An arginine on one strand of a ribosomal-protein-alanine N-acetyltransferase from Propionibacteriaceae offered a nanobody two kinds of contact, a salt bridge to an aspartate and a hydrogen bond to the backbone. Around it lay a mixture of acidic, aliphatic and aromatic side chains, approached mainly by the nanobody's CDR3 loop. All structures here were modelled, and every statement about binding is a prediction drawn from those models, not a measurement.

Target sequence: MTTRPAEPADLAAITALEESGFEVKERWSERAWAEELAADNRIVLVVGDPVHAVATVQHVGEVAELNRIVVAPAARGRGVAGALLSAGIVAATELDCTELLLEVRHDNEPALRLYRGHRFTEIARRAGYYGQGVDAVIMRRELDTAELEEAS

Starting nanobody: QVQLQESGGGLVQAGGSLRLSCAASGGTSSLSYMAWFRQAPGKAREFAAGIVISTGSTDYEDSVKGRFTISRDNAKNTMYLQMNSLKPEDTAVYYCAAMEYYLSSMKPRENAYDYWGKGTQVTVSS

The two are predicted to dock like this:
Amino acid sequence: MTTRPAEPADLAAITALEESGFEVKERWSERAWAEELAADNRIVLVVGDPVHAVATVQHVGEVAELNRIVVAPAARGRGVAGALLSAGIVAATELDCTELLLEVRHDNEPALRLYRGHRFTEIARRAGYYGQGVDAVIMRRELDTAELEEAS
Amino acid sequence: QVQLQESGGGLVQAGGSLRLSCAASGGTSSLSYMAWFRQAPGKAREFAAGIVISTGSTDYEDSVKGRFTISRDNAKNTMYLQMNSLKPEDTAVYYCAAMEYYLSSMKPRENAYDYWGKGTQVTVSS
């Protein structure tokens, strides 16, 4: 499967993807995605025609952060999230980032399995961060230029 | 153990200026982000300004943009908040806070910060 940089024209498809994948309360708005697509320090990647998956990675100095990854329900279980994550890792490494951080709900087992499978490890946990006994797990992956050479 | 100590608070007339300092000590190499929060009487404690330690990139709440300037002296492990054009509504206890693992989504959230100072009172009279 092929990942590509998102373009402003993808906004409608990304917004529709959010609606298919999340409860109203947890969705990013069309405006939030428009801001993400316009920002200079973002790597936004999509899969599909029509788009059925998106990820965005922010970078500040040498630190990258996976801000969000969304896969349409019908496209789940096909390695799409892993492909987006791998492409984001490569892109952040090419920008000389040395680590990639993310946060994830402690009860999101599919996401935790995905991240562990891509060499992320838990480095911190913030109890009750999401309320109602739901913690935020902070995970980190080291980024290394040698891995880019192996992948090529 | 990281410890944070604020100083520089006091009483000032509207339109005046104050400079707050937050000295960090004890294992500070683990810190990635420092911020100022403030708590006005009867209100929740709210993010005011923050700084990414490695890059110096800064963040400001809209109500203080253009009036407050955050900076950091890395050699001294000290963060500063220069507050200009002060208004009575800036009256609050100002807290220094620090985060080991910076994530941009977490900066307004109190429970993302690992270390807190005891606060310093700023009172702006009209």

Residues are numbered sequentially along each chain, not by an antibody scheme. That arginine was target R126, and its partners were binder D114 and A112. All mutations were in the binder, and each variant was built from and compared with the running best, initially the starting nanobody.

## L103→N

Binder L103, in CDR3, nestled among target E65, L101, L102, E103 and I138. Replacing it with asparagine was predicted to be deleterious and was not kept. The variant could not be docked reliably, probably because a polar amide was a poor substitute for a leucine covering hydrophobic surface.

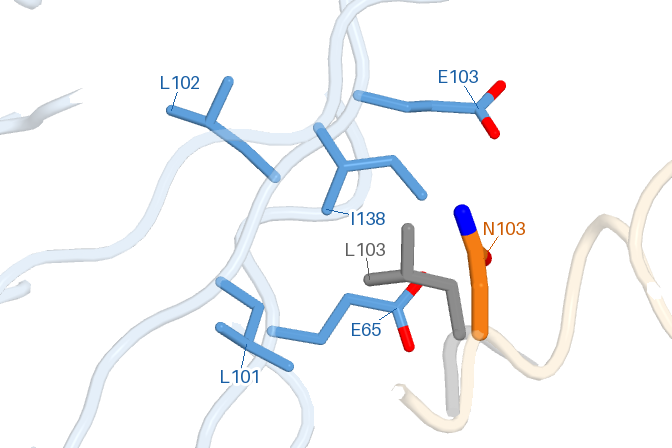
L103→N overlaid on the earlier pose near target E65, L101, L102, E103 and I138, with the old side chain gray, the new one orange and target residues blue. Only one of the repeated predictions is pictured each time, with dashes for its possible hydrogen bonds; a bond that most other predictions lack is treated as absent in the text.

## R109→Y

R109 of CDR3 lay against target Y129 and hydrogen-bonded to its backbone. With tyrosine there, predicted affinity decreased, so arginine stayed. No dependable binding geometry emerged; a rigid ring may have fitted beside Y129 less easily than a long, flexible chain.

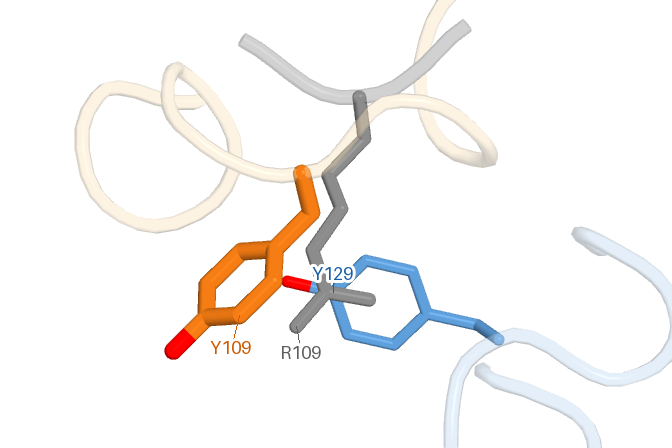
R109→Y beside target Y129.

## Y101→E/L103→F

Binder Y101 covered target I123, A124 and I138, adjoining the surface occupied by binder L103. The double mutant was predicted to bind more weakly and was dropped. Its placement was uncertain. A charge on a nonpolar patch or a bulky ring in the leucine's place could each have been responsible.

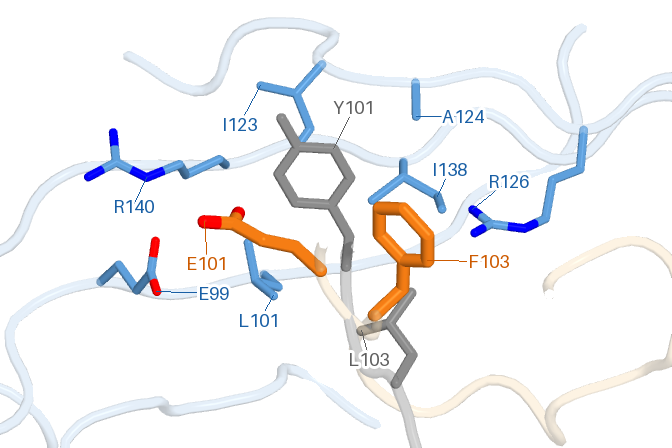
Y101→E/L103→F overlaid on the earlier pose, with target residues including L101, I123, A124 and I138.

## Y102→D

Binder Y102 only grazed target L101. Aspartate was expected to reduce affinity and was discarded, with no well-defined complex to examine. So faint a contact does not explain the loss, though the ring may have supported the shape of CDR3.

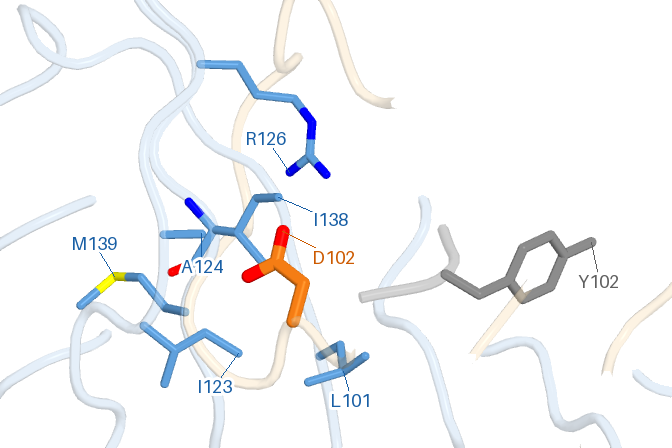
Y102→D overlaid on the earlier pose, with target residues including L101, I123 and I138.

## R109→K/A112→G

In CDR3, R109 engaged target Y129, while the backbone of A112 hydrogen-bonded to target R126. Predicted binding was improved, and this pair entered the running best. K109 still rested against Y129 but lacked the hydrogen bond, and G112 preserved the bond to R126. The contacts do not account for the gain, and neither mutation can be credited separately.

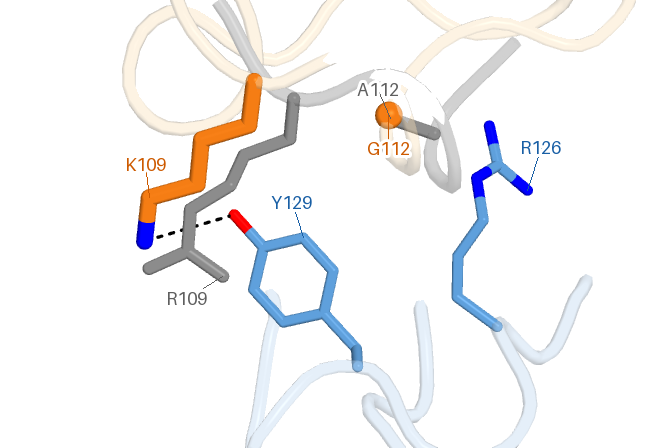
R109→K/A112→G with target R126 and Y129.

## S105→L

S105 of CDR3 formed a hydrogen bond with target E103. The leucine variant was predicted to bind more tightly and became the running best. L105 gave up that bond but reached target W28 and N67, while binder M106 lost contact with target I138. A longer side chain apparently buried surface that serine could not reach.

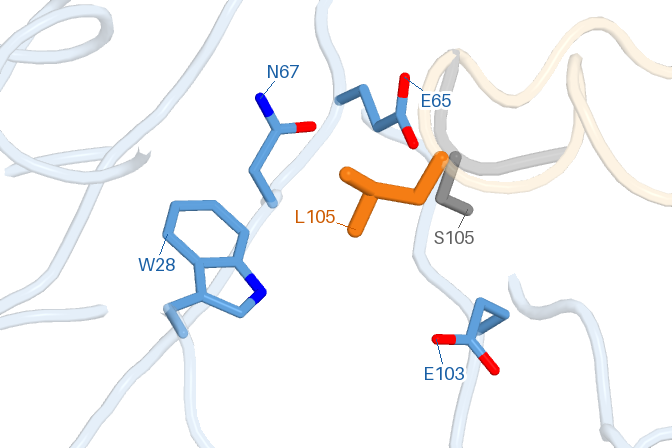
S105→L with target W28, E65, N67 and E103.

## V52→F/M106→Q

V52, in CDR2, touched target V60, and M106, in CDR3, lay across target E103, R126 and Y129. Predicted affinity decreased sharply, and both mutations were set aside. The model gave no trustworthy arrangement, leaving open whether added bulk at 52 or added polarity at 106 was the difficulty.

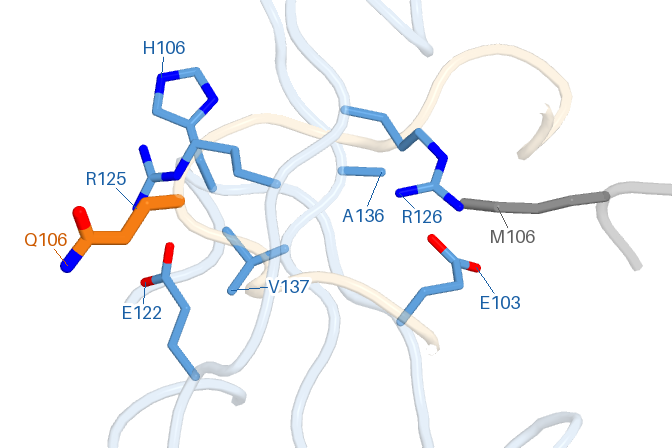
M106→Q overlaid on the earlier pose, with target residues including E103, R126 and A136.

## T55→V

T55 of CDR2 also sat against target V60. Valine was predicted to be beneficial and was carried forward. It made only light contact with target V60 and G61, so the contacts say little about why. Exchanging a hydroxyl for a methyl may have suited these nonpolar neighbours.

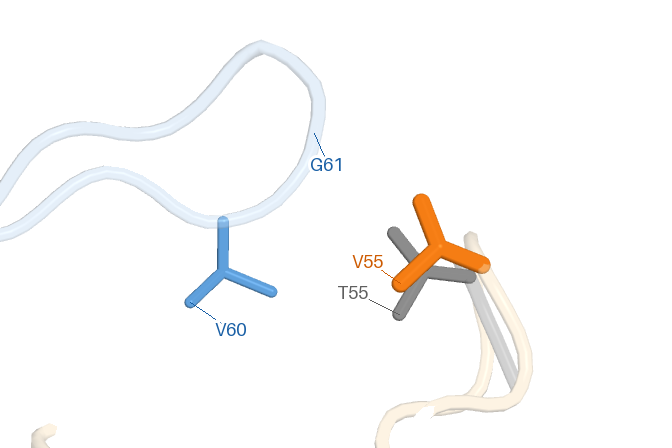
T55→V with target V60 and G61.

## V52→F

Binder V52, the contact with target V60, was now changed alone. Phenylalanine was expected to reduce affinity greatly, and valine remained. Again the nanobody found no settled position. In this background the ring was sufficient to disrupt the modelled complex, perhaps because it was hard to accommodate with CDR3 seated as it was.

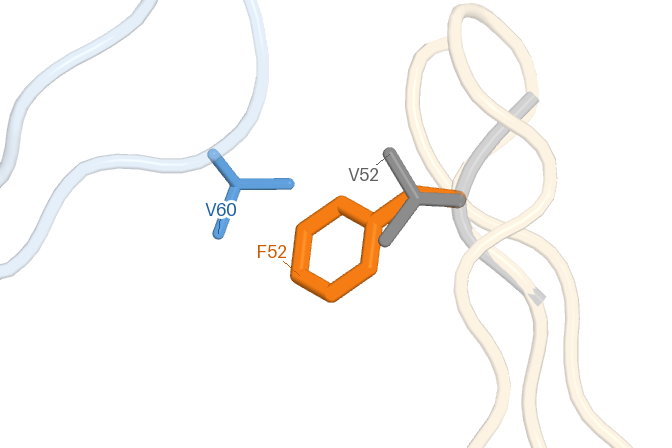
V52→F overlaid on the earlier pose beside target V60.

## V52→F/M106→Q with V55 present

The pair was applied to the running best containing V55, in which V52 touched target V60 and M106 met target E103, R126, Y129 and I138. Predicted binding was much reduced, and the variant was not retained. Its orientation was unresolved. Since F52 alone had done likewise, little could be learned about glutamine.

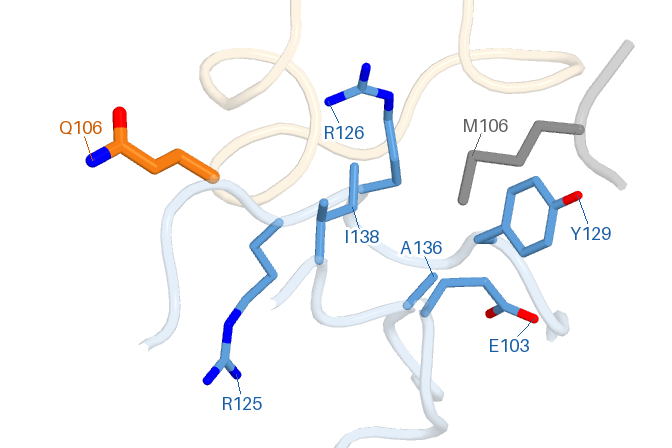
M106→Q overlaid on the earlier pose, with target residues including E103, R126, Y129 and I138.

## V52→F/E100→K/L105→R/M106→Q

This variant combined the same pair with mutations at CDR3 residues E100, which had no stable target contact, and L105, which touched target W28 and N67. The set was expected to enhance affinity, and all four mutations joined the running best.

R105 formed a salt bridge with target E103, despite lying near the like charge of target R68. Q106 hydrogen-bonded to target E103 and R126 while staying against Y129, as suits an amide that can both donate and accept. F52 contacted target V60, K100 had no steady partner, and binder S104 traded a hydrogen bond with target Q58 for one with N67.

Adding K100 and R105 had thus reversed the predicted effect of the pair. The new polar network around target E103 is a plausible cause, but the two additions were not tested separately.

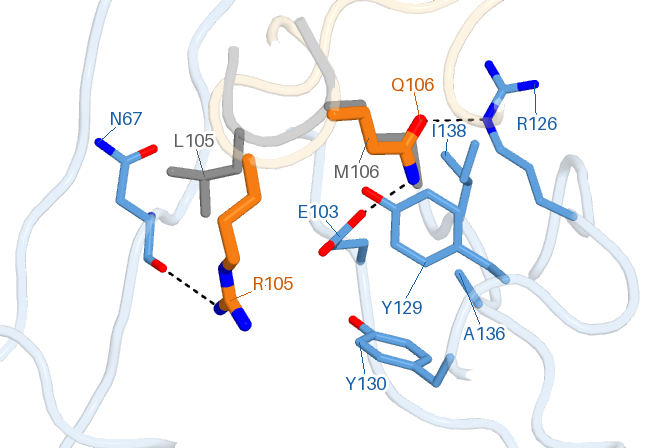
L105→R and M106→Q with target residues including N67, E103, R126 and Y129.

## Y101→D

Binder Y101 now rested on target I123 and A124. Aspartate was predicted to be strongly deleterious and was rejected. No convincing complex was obtained. A short carboxylate presumably could not cover this nonpolar patch and would have been costly to remove from water.

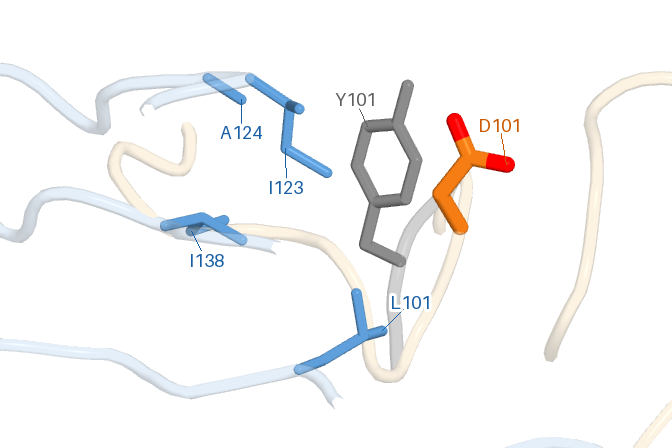
Y101→D overlaid on the earlier pose near target L101, I123, A124 and I138.

## Y101→F/Y102→S/R105→S/G112→H

In CDR3, Y101 touched target I123 and A124, and Y102 brushed target Q58, E65 and L101. R105 paired with target E103, and the G112 backbone bound target R126. This variant was predicted to bind far more weakly, leaving the running best unchanged. It could not be positioned with confidence. Removing the salt bridge may have contributed, but the individual effects are unknown.

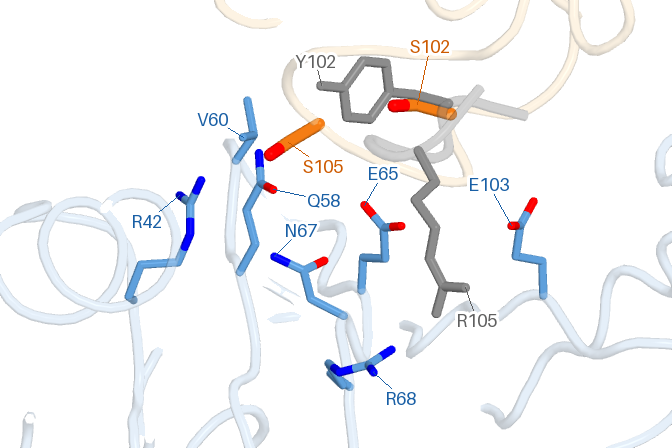
R105→S and Y102→S overlaid on the earlier pose, with target residues including Q58, E65, R68 and E103.

## T28→V

Binder T28, in CDR1, had no lasting contact with the target. The mutation was predicted to be essentially neutral and was not adopted. Valine made no steady contact either, consistent with a position outside the interface.

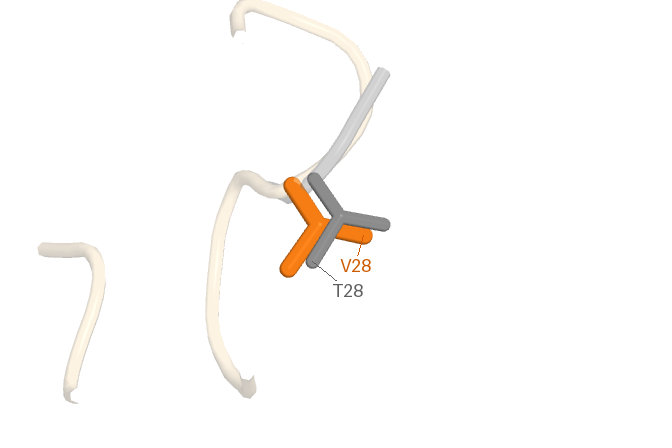
T28→V, with no target residue close enough to be drawn.

## F52→Y

Binder F52 leaned against target V60. Adding a hydroxyl reduced predicted binding, so phenylalanine was retained. Y52 kept that contact and gained a hydrogen bond to target Q58. The bond may not have repaid the cost of taking the hydroxyl out of water.

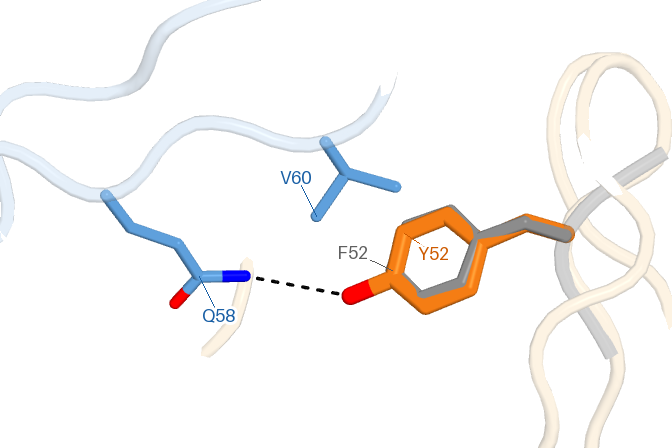
F52→Y with target Q58 and V60.

## S57→T/L103→I

S57 of CDR2 skimmed target V60, while binder L103 sat among target E65, L102, E103 and I138. Although both mutations were conservative, predicted affinity decreased greatly, and neither was kept.

T57 still skimmed V60, and I103 kept the leucine's contacts and added target L101. Binder Y101 and R105 gained hydrogen bonds, but binder S104 lost its bond to target N67, and Q106 lost hold of target E103. Isoleucine's branch near the backbone may have disturbed the loop, though its effect was not isolated from that of T57.

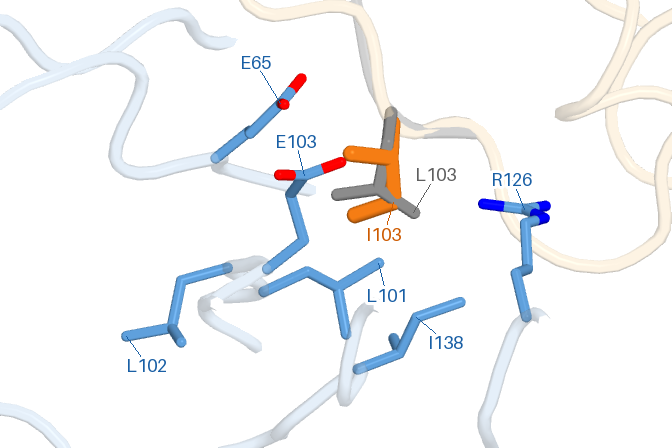
L103→I with target E65, L101, L102, E103, R126 and I138.

## S57→I/M99→W/Y101→V/Q106→M

Binder S57 and M99 made glancing contacts with target V60 and R126, respectively. Y101 covered target I123 and A124, and Q106 hydrogen-bonded to target E103 and R126. Together the mutations were expected to reduce affinity substantially, and they were not carried forward.

The nanobody shifted on the target. W99 lay against target R126, and M106 met target E103, Y129 and I138 without the glutamine's hydrogen bonds. I57 and V101 had no stable partners, binder Y102 moved onto target A124 and I138, and F52 left target V60. The new contacts apparently did not compensate for those lost.

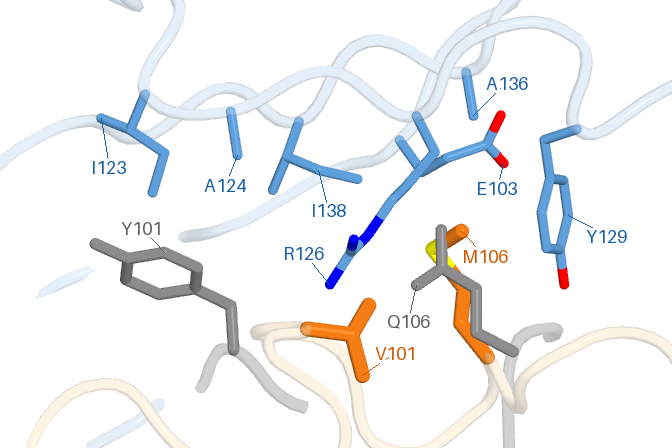
Q106→M and Y101→V with target residues including E103, I123, A124, R126 and Y129.

## F52→V/G112→A

These mutations restored starting residues where F52 touched target V60 and the G112 backbone bound target R126. The variant was predicted to bind more weakly and was set aside. Both interactions survived, A112 added contact with R126, and binder S104 regained its bond to target Q58. The contacts therefore do not explain the loss, which cannot be assigned to either mutation alone.

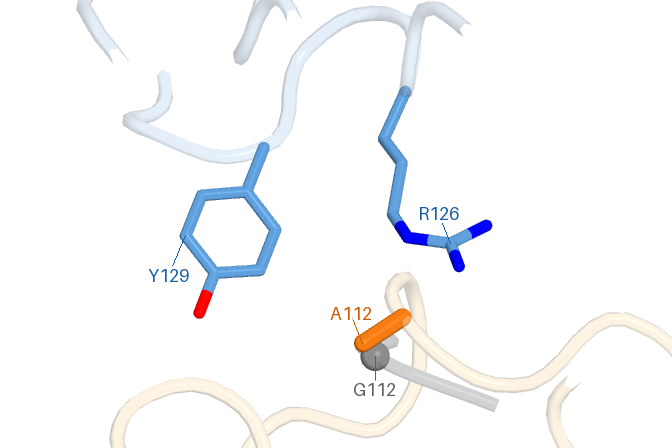
G112→A with target R126 and Y129.

## What the predictions favor

The best design overall carried V52→F/T55→V/E100→K/S105→R/M106→Q/R109→K/A112→G. It was predicted to bind far more tightly than the starting nanobody, although its modelled interface was only moderately confident.

Final nanobody: QVQLQESGGGLVQAGGSLRLSCAASGGTSSLSYMAWFRQAPGKAREFAAGIFISVGSTDYEDSVKGRFTISRDNAKNTMYLQMNSLKPEDTAVYYCAAMKYYLSRQKPKENGYDYWGKGTQVTVSS

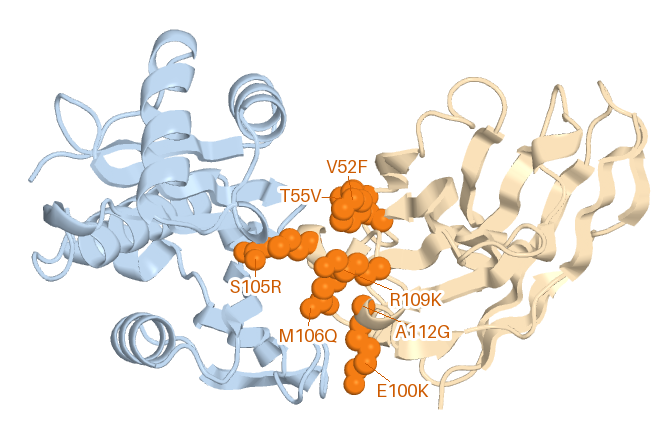
The final complex, with the target pale blue, the binder pale orange and side chains that differ from the start shown as orange spheres.

Against this target, the predictions favor a CDR3 that combines hydrophobic coverage with a polar network. Tyrosine at binder 101 covered target I123 and A124, and leucine at 103 fitted beside target L102 and I138. Binder S104 hydrogen-bonded to target E65 and N67, R105 paired with target E103, and Q106 linked E103 to R126. Target R126 also engaged binder D114 and the backbone of G112, while binder K109 and N111 met target Y129.

In CDR2, the predictions favor nonpolar residues near target V60: valine at 55 and phenylalanine at 52, the latter only in the background containing K100, R105 and Q106. They argue against acidic residues at binder 101 or 102, asparagine at 103, and tyrosine at 52 or 109. Every variant that replaced binder Y101 or L103 was predicted to bind more weakly, and an extra hydrogen bond did not by itself signal a better design.